# Shaping a minibinder against a DUF2087 domain

Our target is a DUF2087 domain-containing protein from Sphingomonadaceae: MYADELQQELLALDTVLQDREVNRNERATILIAECLGSGPMPGPEIIDRLHQLGFNRRHVGIRLERDRGGPWRRTDDGHYQLNP

We start from this minibinder of 70 residues: QRREEEREARELVRELLEEDSPEALAELEEEFPGDPGILKILVWLIKNEKDKKGKDKLLEALETLIEQAQ

Predicted complex (target, then binder):
């Protein structure tokens, strides 16, 4: 269960996105990118953080792979990292 | 003053979307110093959104986040 500064930022960001009726796939993409904003993060942590916000775990995993090559890449150690 | 900064940011967003202006991106990144990755991903999503209502919702979200960062 995450309660750190990043989790507070994710919640605040998702509140804006929900208020503006951004669709769930786009919300997931944006929130994953926020997780990666300070550096690489393991896939399981990304999934757990978004699940805590109400996302389905499998849905988050699908988004991570669908958007791979666009906004982020996966490294050999299972971390995701924003593309430059 | 806040209205003036919001109008300026809105114009920079338009320049970035219509002209792909690296100068507009740099100015927005200075005004939105929290997480520049969010700026880039929102612009990317807006450019790829085919539905006008969806595009408008993403644009309003970006503008709200810029305003909150001020």
């Amino acid at each position: 269960m995450y309660a750190d500064e990043l989790q507070q930022e994710l919640l605040a960001l998702d509140t804006v996105l929900q208020d503006r009726e951004v669709n769930r796939n786009e919300r997931a993409t944006i929130l994953i990118a926020e997780c990666l904003g300070s550096g690489p993060m393991p896939g399981p942590e990304i999934i757990d953080r978004l699940h805590q916000l109400g996302f389905n775990r499998r849905h988050v995993g699908i988004r991570l792979e669908r958007d791979r090559g666009g906004p982020w890449r996966r490294t050999d150690d299972g971390h995701y990292q924003l593309n430059p | 003053q806040r209205r003036e900064e919001e109008r300026e940011a809105r114009e920079l967003v338009r320049e970035l979307l219509e002209e792909d202006s690296p100068e507009a991106l740099a100015e927005l990144e200075e005004e939105f110093p929290g997480d520049p990755g969010i700026l880039k991903i929102l612009v990317w999503l807006i450019k790829n959104e085919k539905d006008k209502k969806g595009k408008d919702k993403l644009l309003e979200a970006l503008e709200t986040l810029i305003e909150q960062a001020q």

The site is largely helical. The target offers nonpolar side chains at Leu13, Val16, Leu17, Ile30 and Ala33, with charged Arg20, Glu26 and Glu34 among them and loop residues such as Glu21, Val22 and Pro71 nearby. The binder's helix 4 lies along the target's Glu26 to Glu34 stretch and reaches Pro71, while helix 5 runs from Leu13 to Glu26.

Every structure and binding effect we discuss is predicted by computation, and none is measured in a laboratory. Each step modifies the best design so far and is judged against it.

## Helix 5 and its neighbours

We begin with L58W+L65Q. Both leucines belong to the binder's helix 5: Leu58 rests against the target's Val22 and Glu26, and Leu65 against Leu13 and Val16. The predicted effect is strongly negative, and the variant has no reliable placement on the target. Tryptophan may be too bulky, or polar glutamine may suit its nonpolar neighbours poorly; this step cannot separate the two. We keep the starting design.

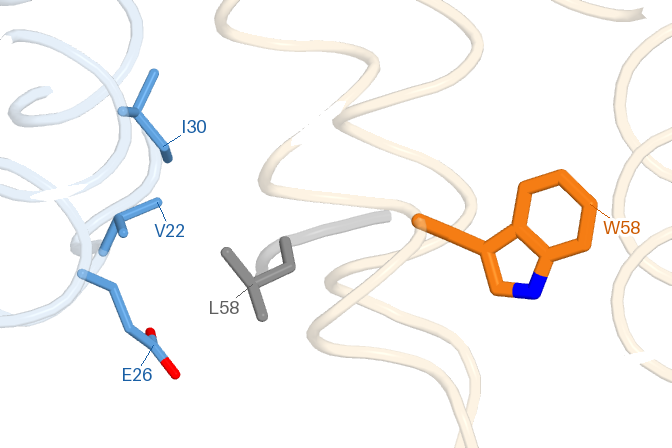
L58W, laid onto the earlier pose near the target's Val22, Glu26 and Ile30, with the old side chain gray, the new one orange and target residues blue. Throughout, dashed lines are the polar contacts of just the one model drawn; the text follows the consensus of the predictions, so the two can differ.

Next comes L58F+E60D, which changes that same leucine along with the binder's Glu60, a salt-bridge partner of the target's Arg20. The pair is predicted to destabilize the complex severely, again leaving no trustworthy arrangement to inspect. Aspartate keeps the charge but is one carbon shorter, so it might fall short of the arginine. Phenylalanine, meanwhile, puts a rigid ring where a branched chain used to fit.

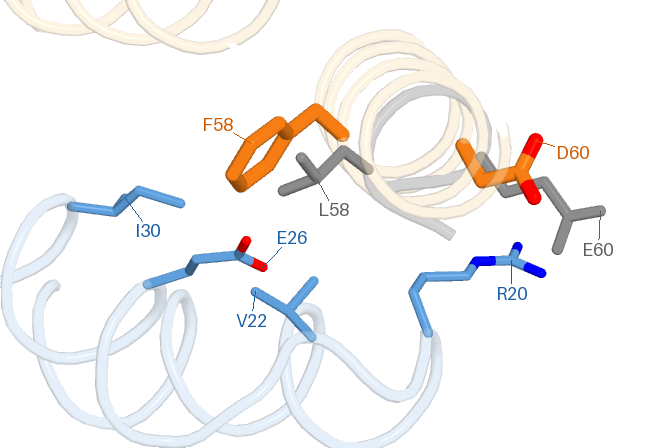
L58F+E60D with the target's Arg20, Val22, Glu26 and Ile30.

With I41Y+L58H we alter both helices. The binder's Ile41, on helix 4, nestles among the target's Thr29, Ile30, Ala33 and Pro71, and Leu58 still faces Val22 and Glu26. Here the predicted effect is negative by a wide margin, and how the chains would meet is uncertain. Both replacements swap an aliphatic side chain for a ring bearing polar atoms, so either could spoil a close fit.

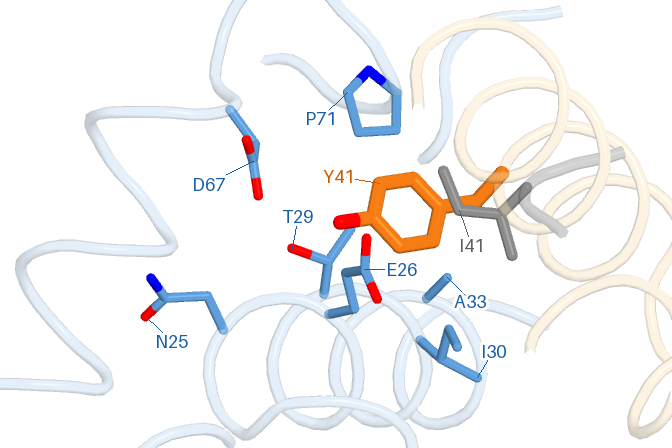
I41Y, laid onto the earlier pose among target residues including Thr29, Ile30, Ala33 and Pro71.

Now take E60L+L65M, at the binder's salt bridge to Arg20 and its contact with Leu13 and Val16. This combination is predicted to destabilize the complex greatly. Leu60 lies against the target's Arg20 but cannot pair with its charge, and Met65 reaches the same partners as the leucine did. Elsewhere, the binder's Ile41 loses the target's Thr29. The missing salt bridge is a plausible cost, though methionine's extra flexibility could contribute.

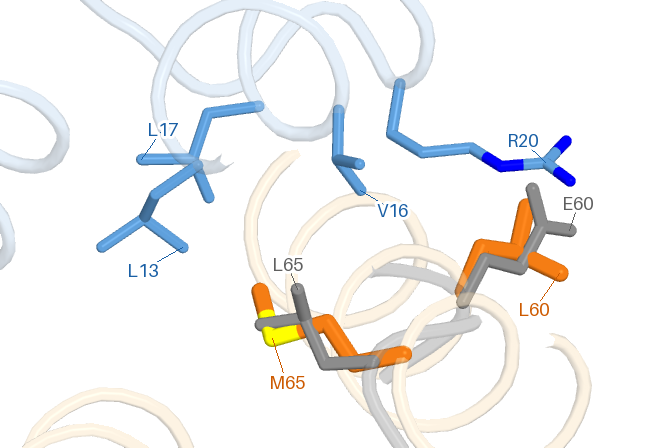
E60L+L65M beside the target's Leu13, Val16, Leu17 and Arg20.

## Around the target's Glu34 and Arg20

The following step is D35H+I38Y. The binder's Asp35 sits in a loop, close to the like charge of the target's Glu34, and Ile38 on helix 4 leans on that same glutamate. The predicted effect is negative. His35 makes no lasting contact, and Tyr38 meets the target's Leu13 instead. The binder's Pro36 picks up Glu34, while its Trp44 loses Pro71. Removing a repulsion ought to help, so perhaps the larger ring at 38 disturbs the seating of the helix enough to outweigh it.

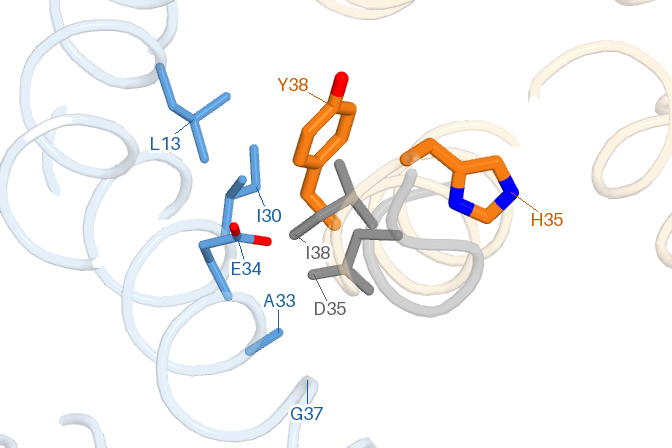
D35H+I38Y near the target's Leu13, Ile30, Ala33, Glu34 and Gly37.

What about A61W on its own? The binder's Ala61, on helix 5, holds its methyl group against the target's Arg20. Tryptophan here is predicted to destabilize the complex sharply, and no dependable binding geometry emerges. This time we can assign the loss to one position. The likely explanation is that the helix passes too close to the target to admit a double ring.

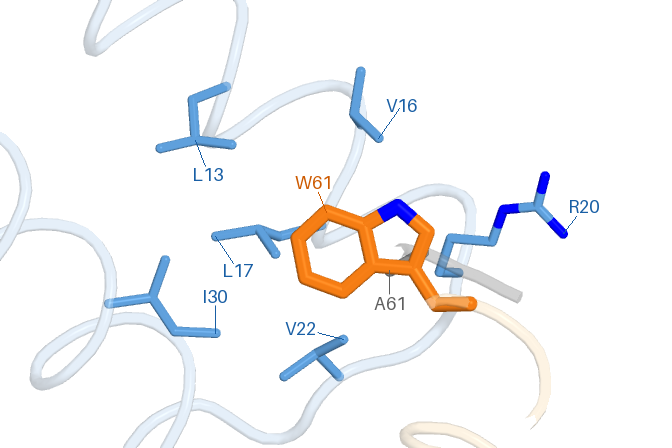
A61W with the target's Leu13, Val16, Leu17, Arg20, Val22 and Ile30.

On helix 4 we try I38F+I41F. The first isoleucine contacts the target's Glu34, and the second Thr29, Ile30, Ala33 and Pro71. The predicted effect is heavily negative, with the binder's position left unresolved. Both sites remain hydrophobic, which suggests a problem of size or shape, at one position or both.

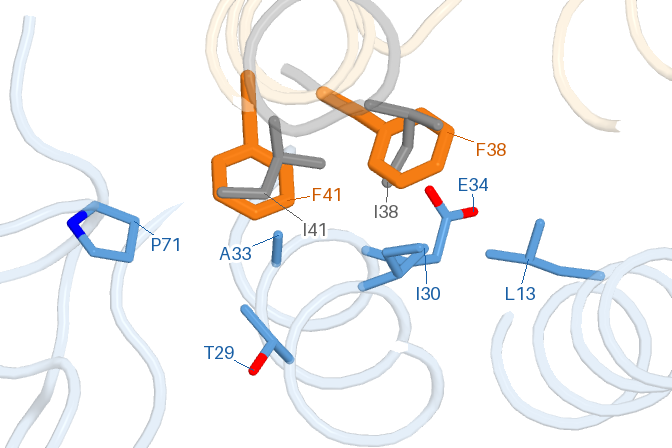
I38F+I41F among the target's Leu13, Thr29, Ile30, Ala33, Glu34 and Pro71.

Then we have I38F+A61Y, replacing the binder residues that face Glu34 and Arg20, respectively. Together they are predicted to destabilize the complex substantially. Both rings do find target partners: Phe38 meets Leu13 and Ile30, and Tyr61 meets Val16, Leu17 and Arg20. But the binder's Ile41 comes away from Thr29 and Ile30, and its Leu45 from Glu26. The rings may be propping the surfaces apart, making their own contacts at the expense of others.

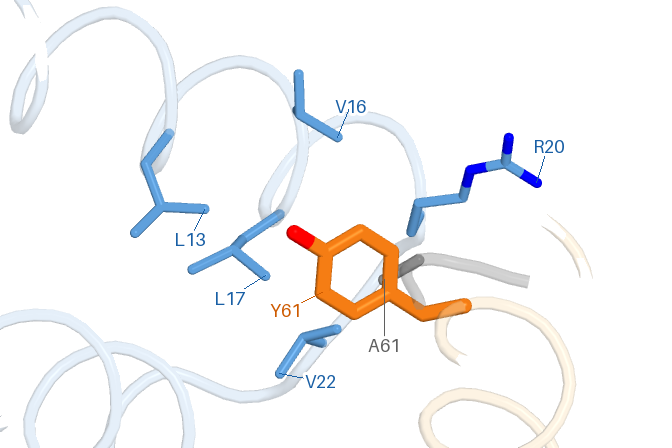
A61Y against the target's Leu13, Val16, Leu17, Arg20 and Val22.

In A61E+T64V, both binder positions adjoin the target's Arg20. Ala61 touches it, while Thr64 hydrogen-bonds to it and also contacts Val16. We get a large negative predicted effect and no credible model of the bound state. Glutamate could in principle pair with arginine, but it may lack room, as we inferred for the rings. Valine resembles threonine in shape, yet has no hydroxyl for the hydrogen bond. The starting design is still the best design so far.

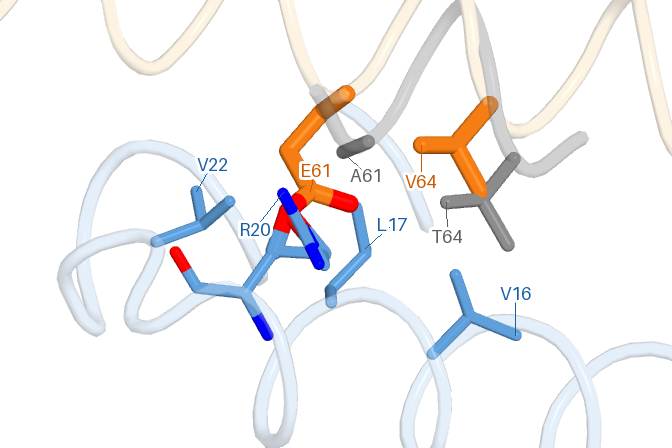
A61E+T64V beside the target's Val16, Leu17, Arg20 and Val22.

## Positions 37, 40 and 58

Consider G37A. The binder's Gly37 lies in helix 4 and has no consistent contact with the target. The predicted effect is positive, and we carry this replacement forward. The added methyl group just grazes the target's Ala33, Gly37 and Leu82. It may fill a little empty space, and since alanine favors a helix more than glycine does, it may also steady the binder's backbone.

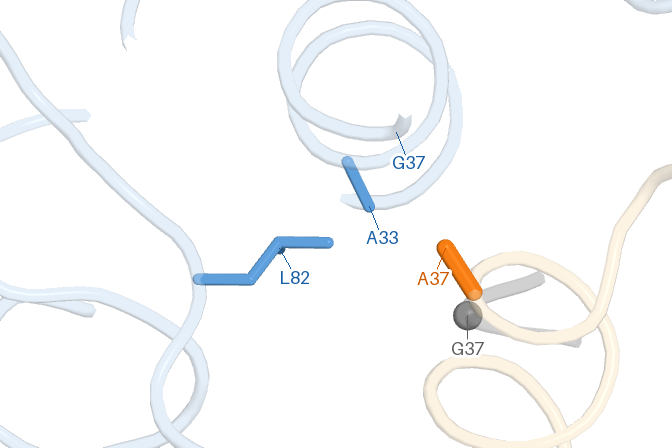
The binder's G37A near the target's Ala33, Gly37 and Leu82.

One turn along the helix comes K40Q, at a binder lysine that likewise has no regular partner on the target. It is predicted to destabilize the complex drastically, and the binder has no convincing placement. The contacts do not explain this. Losing a positive charge might matter opposite an acidic surface, but that is only a guess. Lys40 stays.

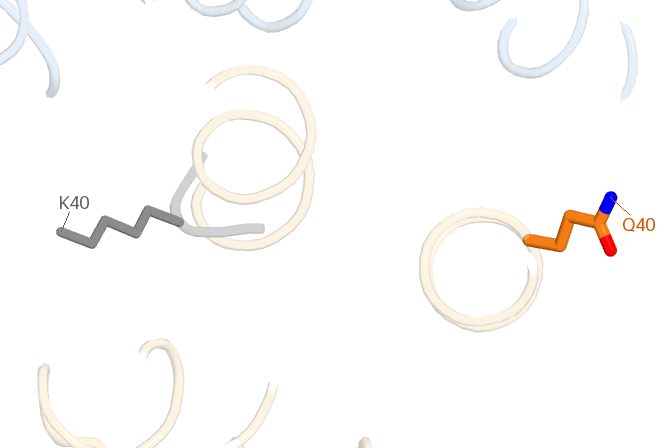
K40Q, laid onto the earlier pose, with no target residue near enough to be drawn.

We return to helix 5 with L58Y, changing only the leucine that lies against the target's Val22 and Glu26. Its predicted effect is strongly negative, with no reliable bound arrangement. Tryptophan, phenylalanine and histidine each came with a second replacement, but tyrosine shows that a ring here can be enough to cause the loss. All these results fit a space shaped for leucine's compact, branched chain.

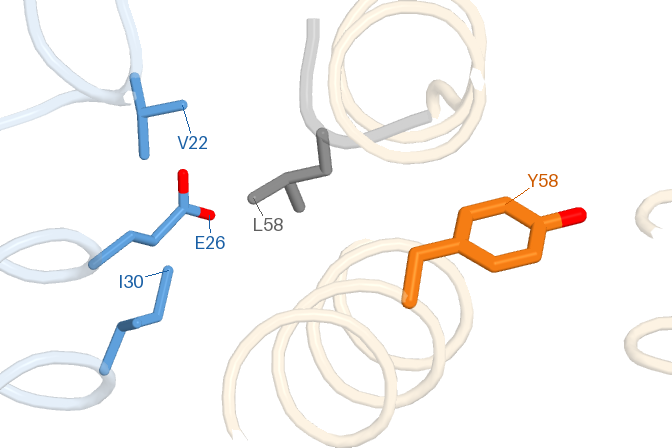
L58Y, laid onto the earlier pose by the target's Val22, Glu26 and Ile30.

## The middle of helix 4 and the ends of helix 5

Our next step, L42W+Q68L, is made on the Ala37 design. The binder's Leu42 contacts the target's Ile30, and Gln68, near the end of helix 5, only brushes Val16. The pair is predicted to stabilize the complex, giving us a new best design so far.

Trp42 spans the target's Leu17 and Ile30, while Leu68 remains a glancing contact. The binder's Ala37 settles against Leu82, Ile38 meets Ala33, and Asp35 is no longer close to Glu34. In exchange, Ile38 gives up a contact it had with Leu13, and Ile41 leaves Thr29. Tryptophan's reach across a nonpolar patch is an attractive explanation, although this step alone cannot establish it.

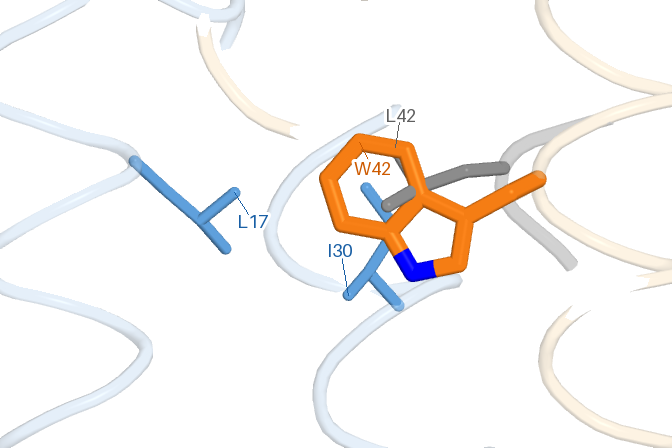
L42W with the target's Leu17 and Ile30.

From there we make I41T+L68R. By now the binder's Ile41 rests only on the target's Pro71, and Leu68 skims Val16. The predicted effect is positive, and both replacements are carried forward. Thr41 contacts Ala33 as well as Pro71, and Arg68 stays marginal. The binder's Ile38 gains the target's Gly37, and its Trp44 gains Gly70. Smaller threonine may let helix 4 sit closer, while arginine may suit an exposed edge better than leucine. We cannot divide the credit.

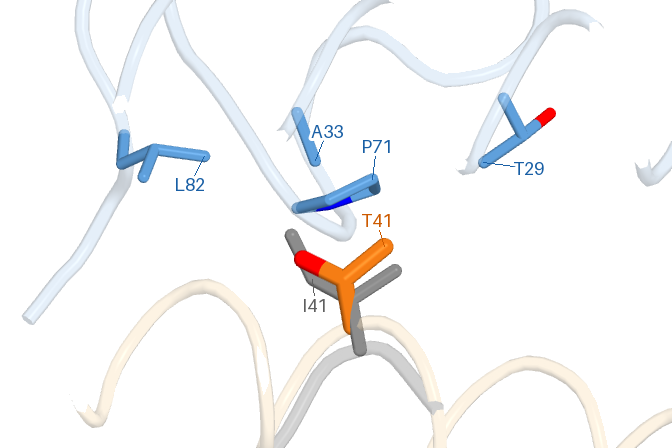
I41T among the target's Thr29, Ala33, Pro71 and Leu82.

Now we try W42I+G54R. The binder's Trp42 covers the target's Leu17 and Ile30, whereas Gly54 on helix 5 has no persistent contact. This pair is predicted to destabilize the complex considerably. Ile42 reaches only Ile30, and Arg54 makes faint contact with the target's Asn23 and Glu26. The binder shifts position, and its Ile38 loses the target's Gly37. Lost coverage, the long new arginine, or both could be responsible.

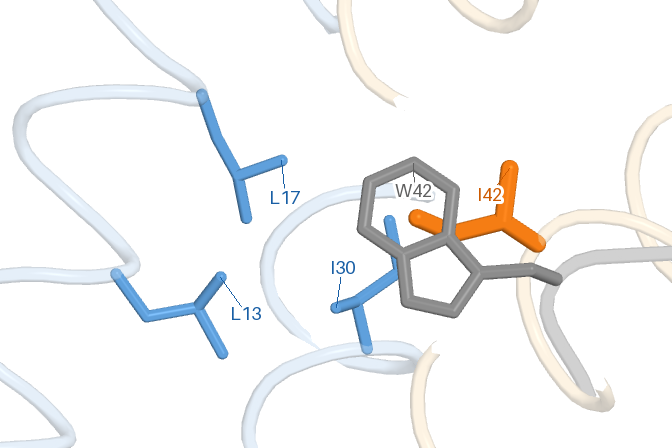
W42I, from W42I+G54R, with the target's Leu13, Leu17 and Ile30.

W42I alone changes the same tryptophan over Leu17 and Ile30, leaving the binder's Gly54 in place. The predicted effect is negative, though less so than for the pair. Again Ile42 misses Leu17, and Ile38 loses the target's Gly37. The binder's Thr41 picks up Thr29 and Ile30, but its Asp35 is back near Glu34. This supports the idea that tryptophan's reach matters, and suggests that Arg54 added a penalty of its own. We keep Trp42.

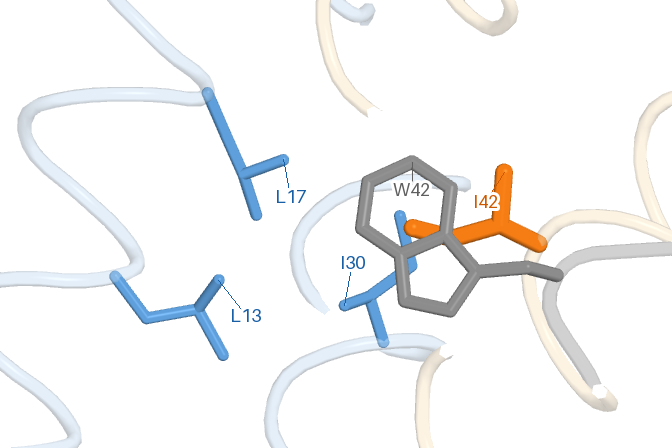
W42I alone, with the target's Leu13, Leu17 and Ile30.

## The whole complex

The best design overall carries G37A+I41T+L42W+Q68R relative to the start: QRREEEREARELVRELLEEDSPEALAELEEEFPGDPAILKTWVWLIKNEKDKKGKDKLLEALETLIERAQ

Its interface is modelled with confidence, and its predicted binding is far better than that of the starting design.

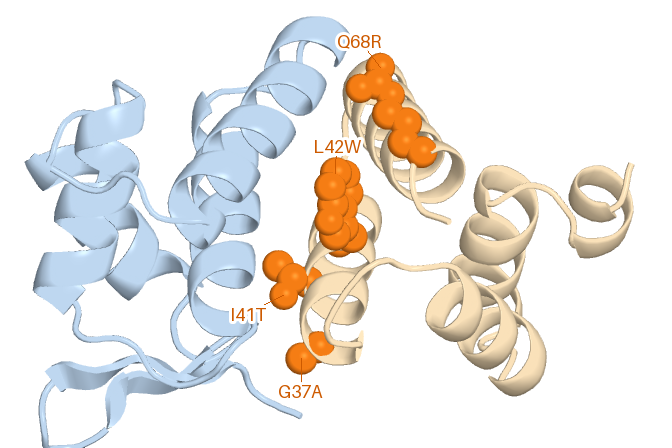
The whole final complex, with the target pale blue, the binder pale orange and side chains that differ from the start as orange spheres.

## What this target wants

On the binder's helix 4, the predictions favor small residues beside one broad hydrophobic side chain. Alanine at 37 meets the target's Leu82, threonine at 41 fits by Ala33 and Pro71, and tryptophan at 42 bridges Leu17 and Ile30. Threonine's support comes only from a paired replacement, as does that for arginine at 68. Around this core, Ile38 covers the target's Ala33, Glu34 and Gly37, Trp44 covers Asp67, Gly70 and Pro71, and Leu45 covers Glu26, Thr29 and Ile30. Lysine is favored over glutamine at 40, and in the final model it touches the target's Pro84.

On helix 5, the predictions favor what was already there: leucine at 58 against Val22 and Glu26, alanine at 61 against Arg20, and leucine at 65 against Leu13 and Val16. The binder's Lys57 supplies a salt bridge to Glu21, and its Thr64 a hydrogen bond to Arg20.

They argue most directly against rings at 58 and 61 and against shrinking Trp42. With less certainty, they also discourage rings at 38 and 41, arginine at 54, and replacing Glu60 or Thr64. Extra bulk is favored where there is nonpolar target surface to reach and room to reach it.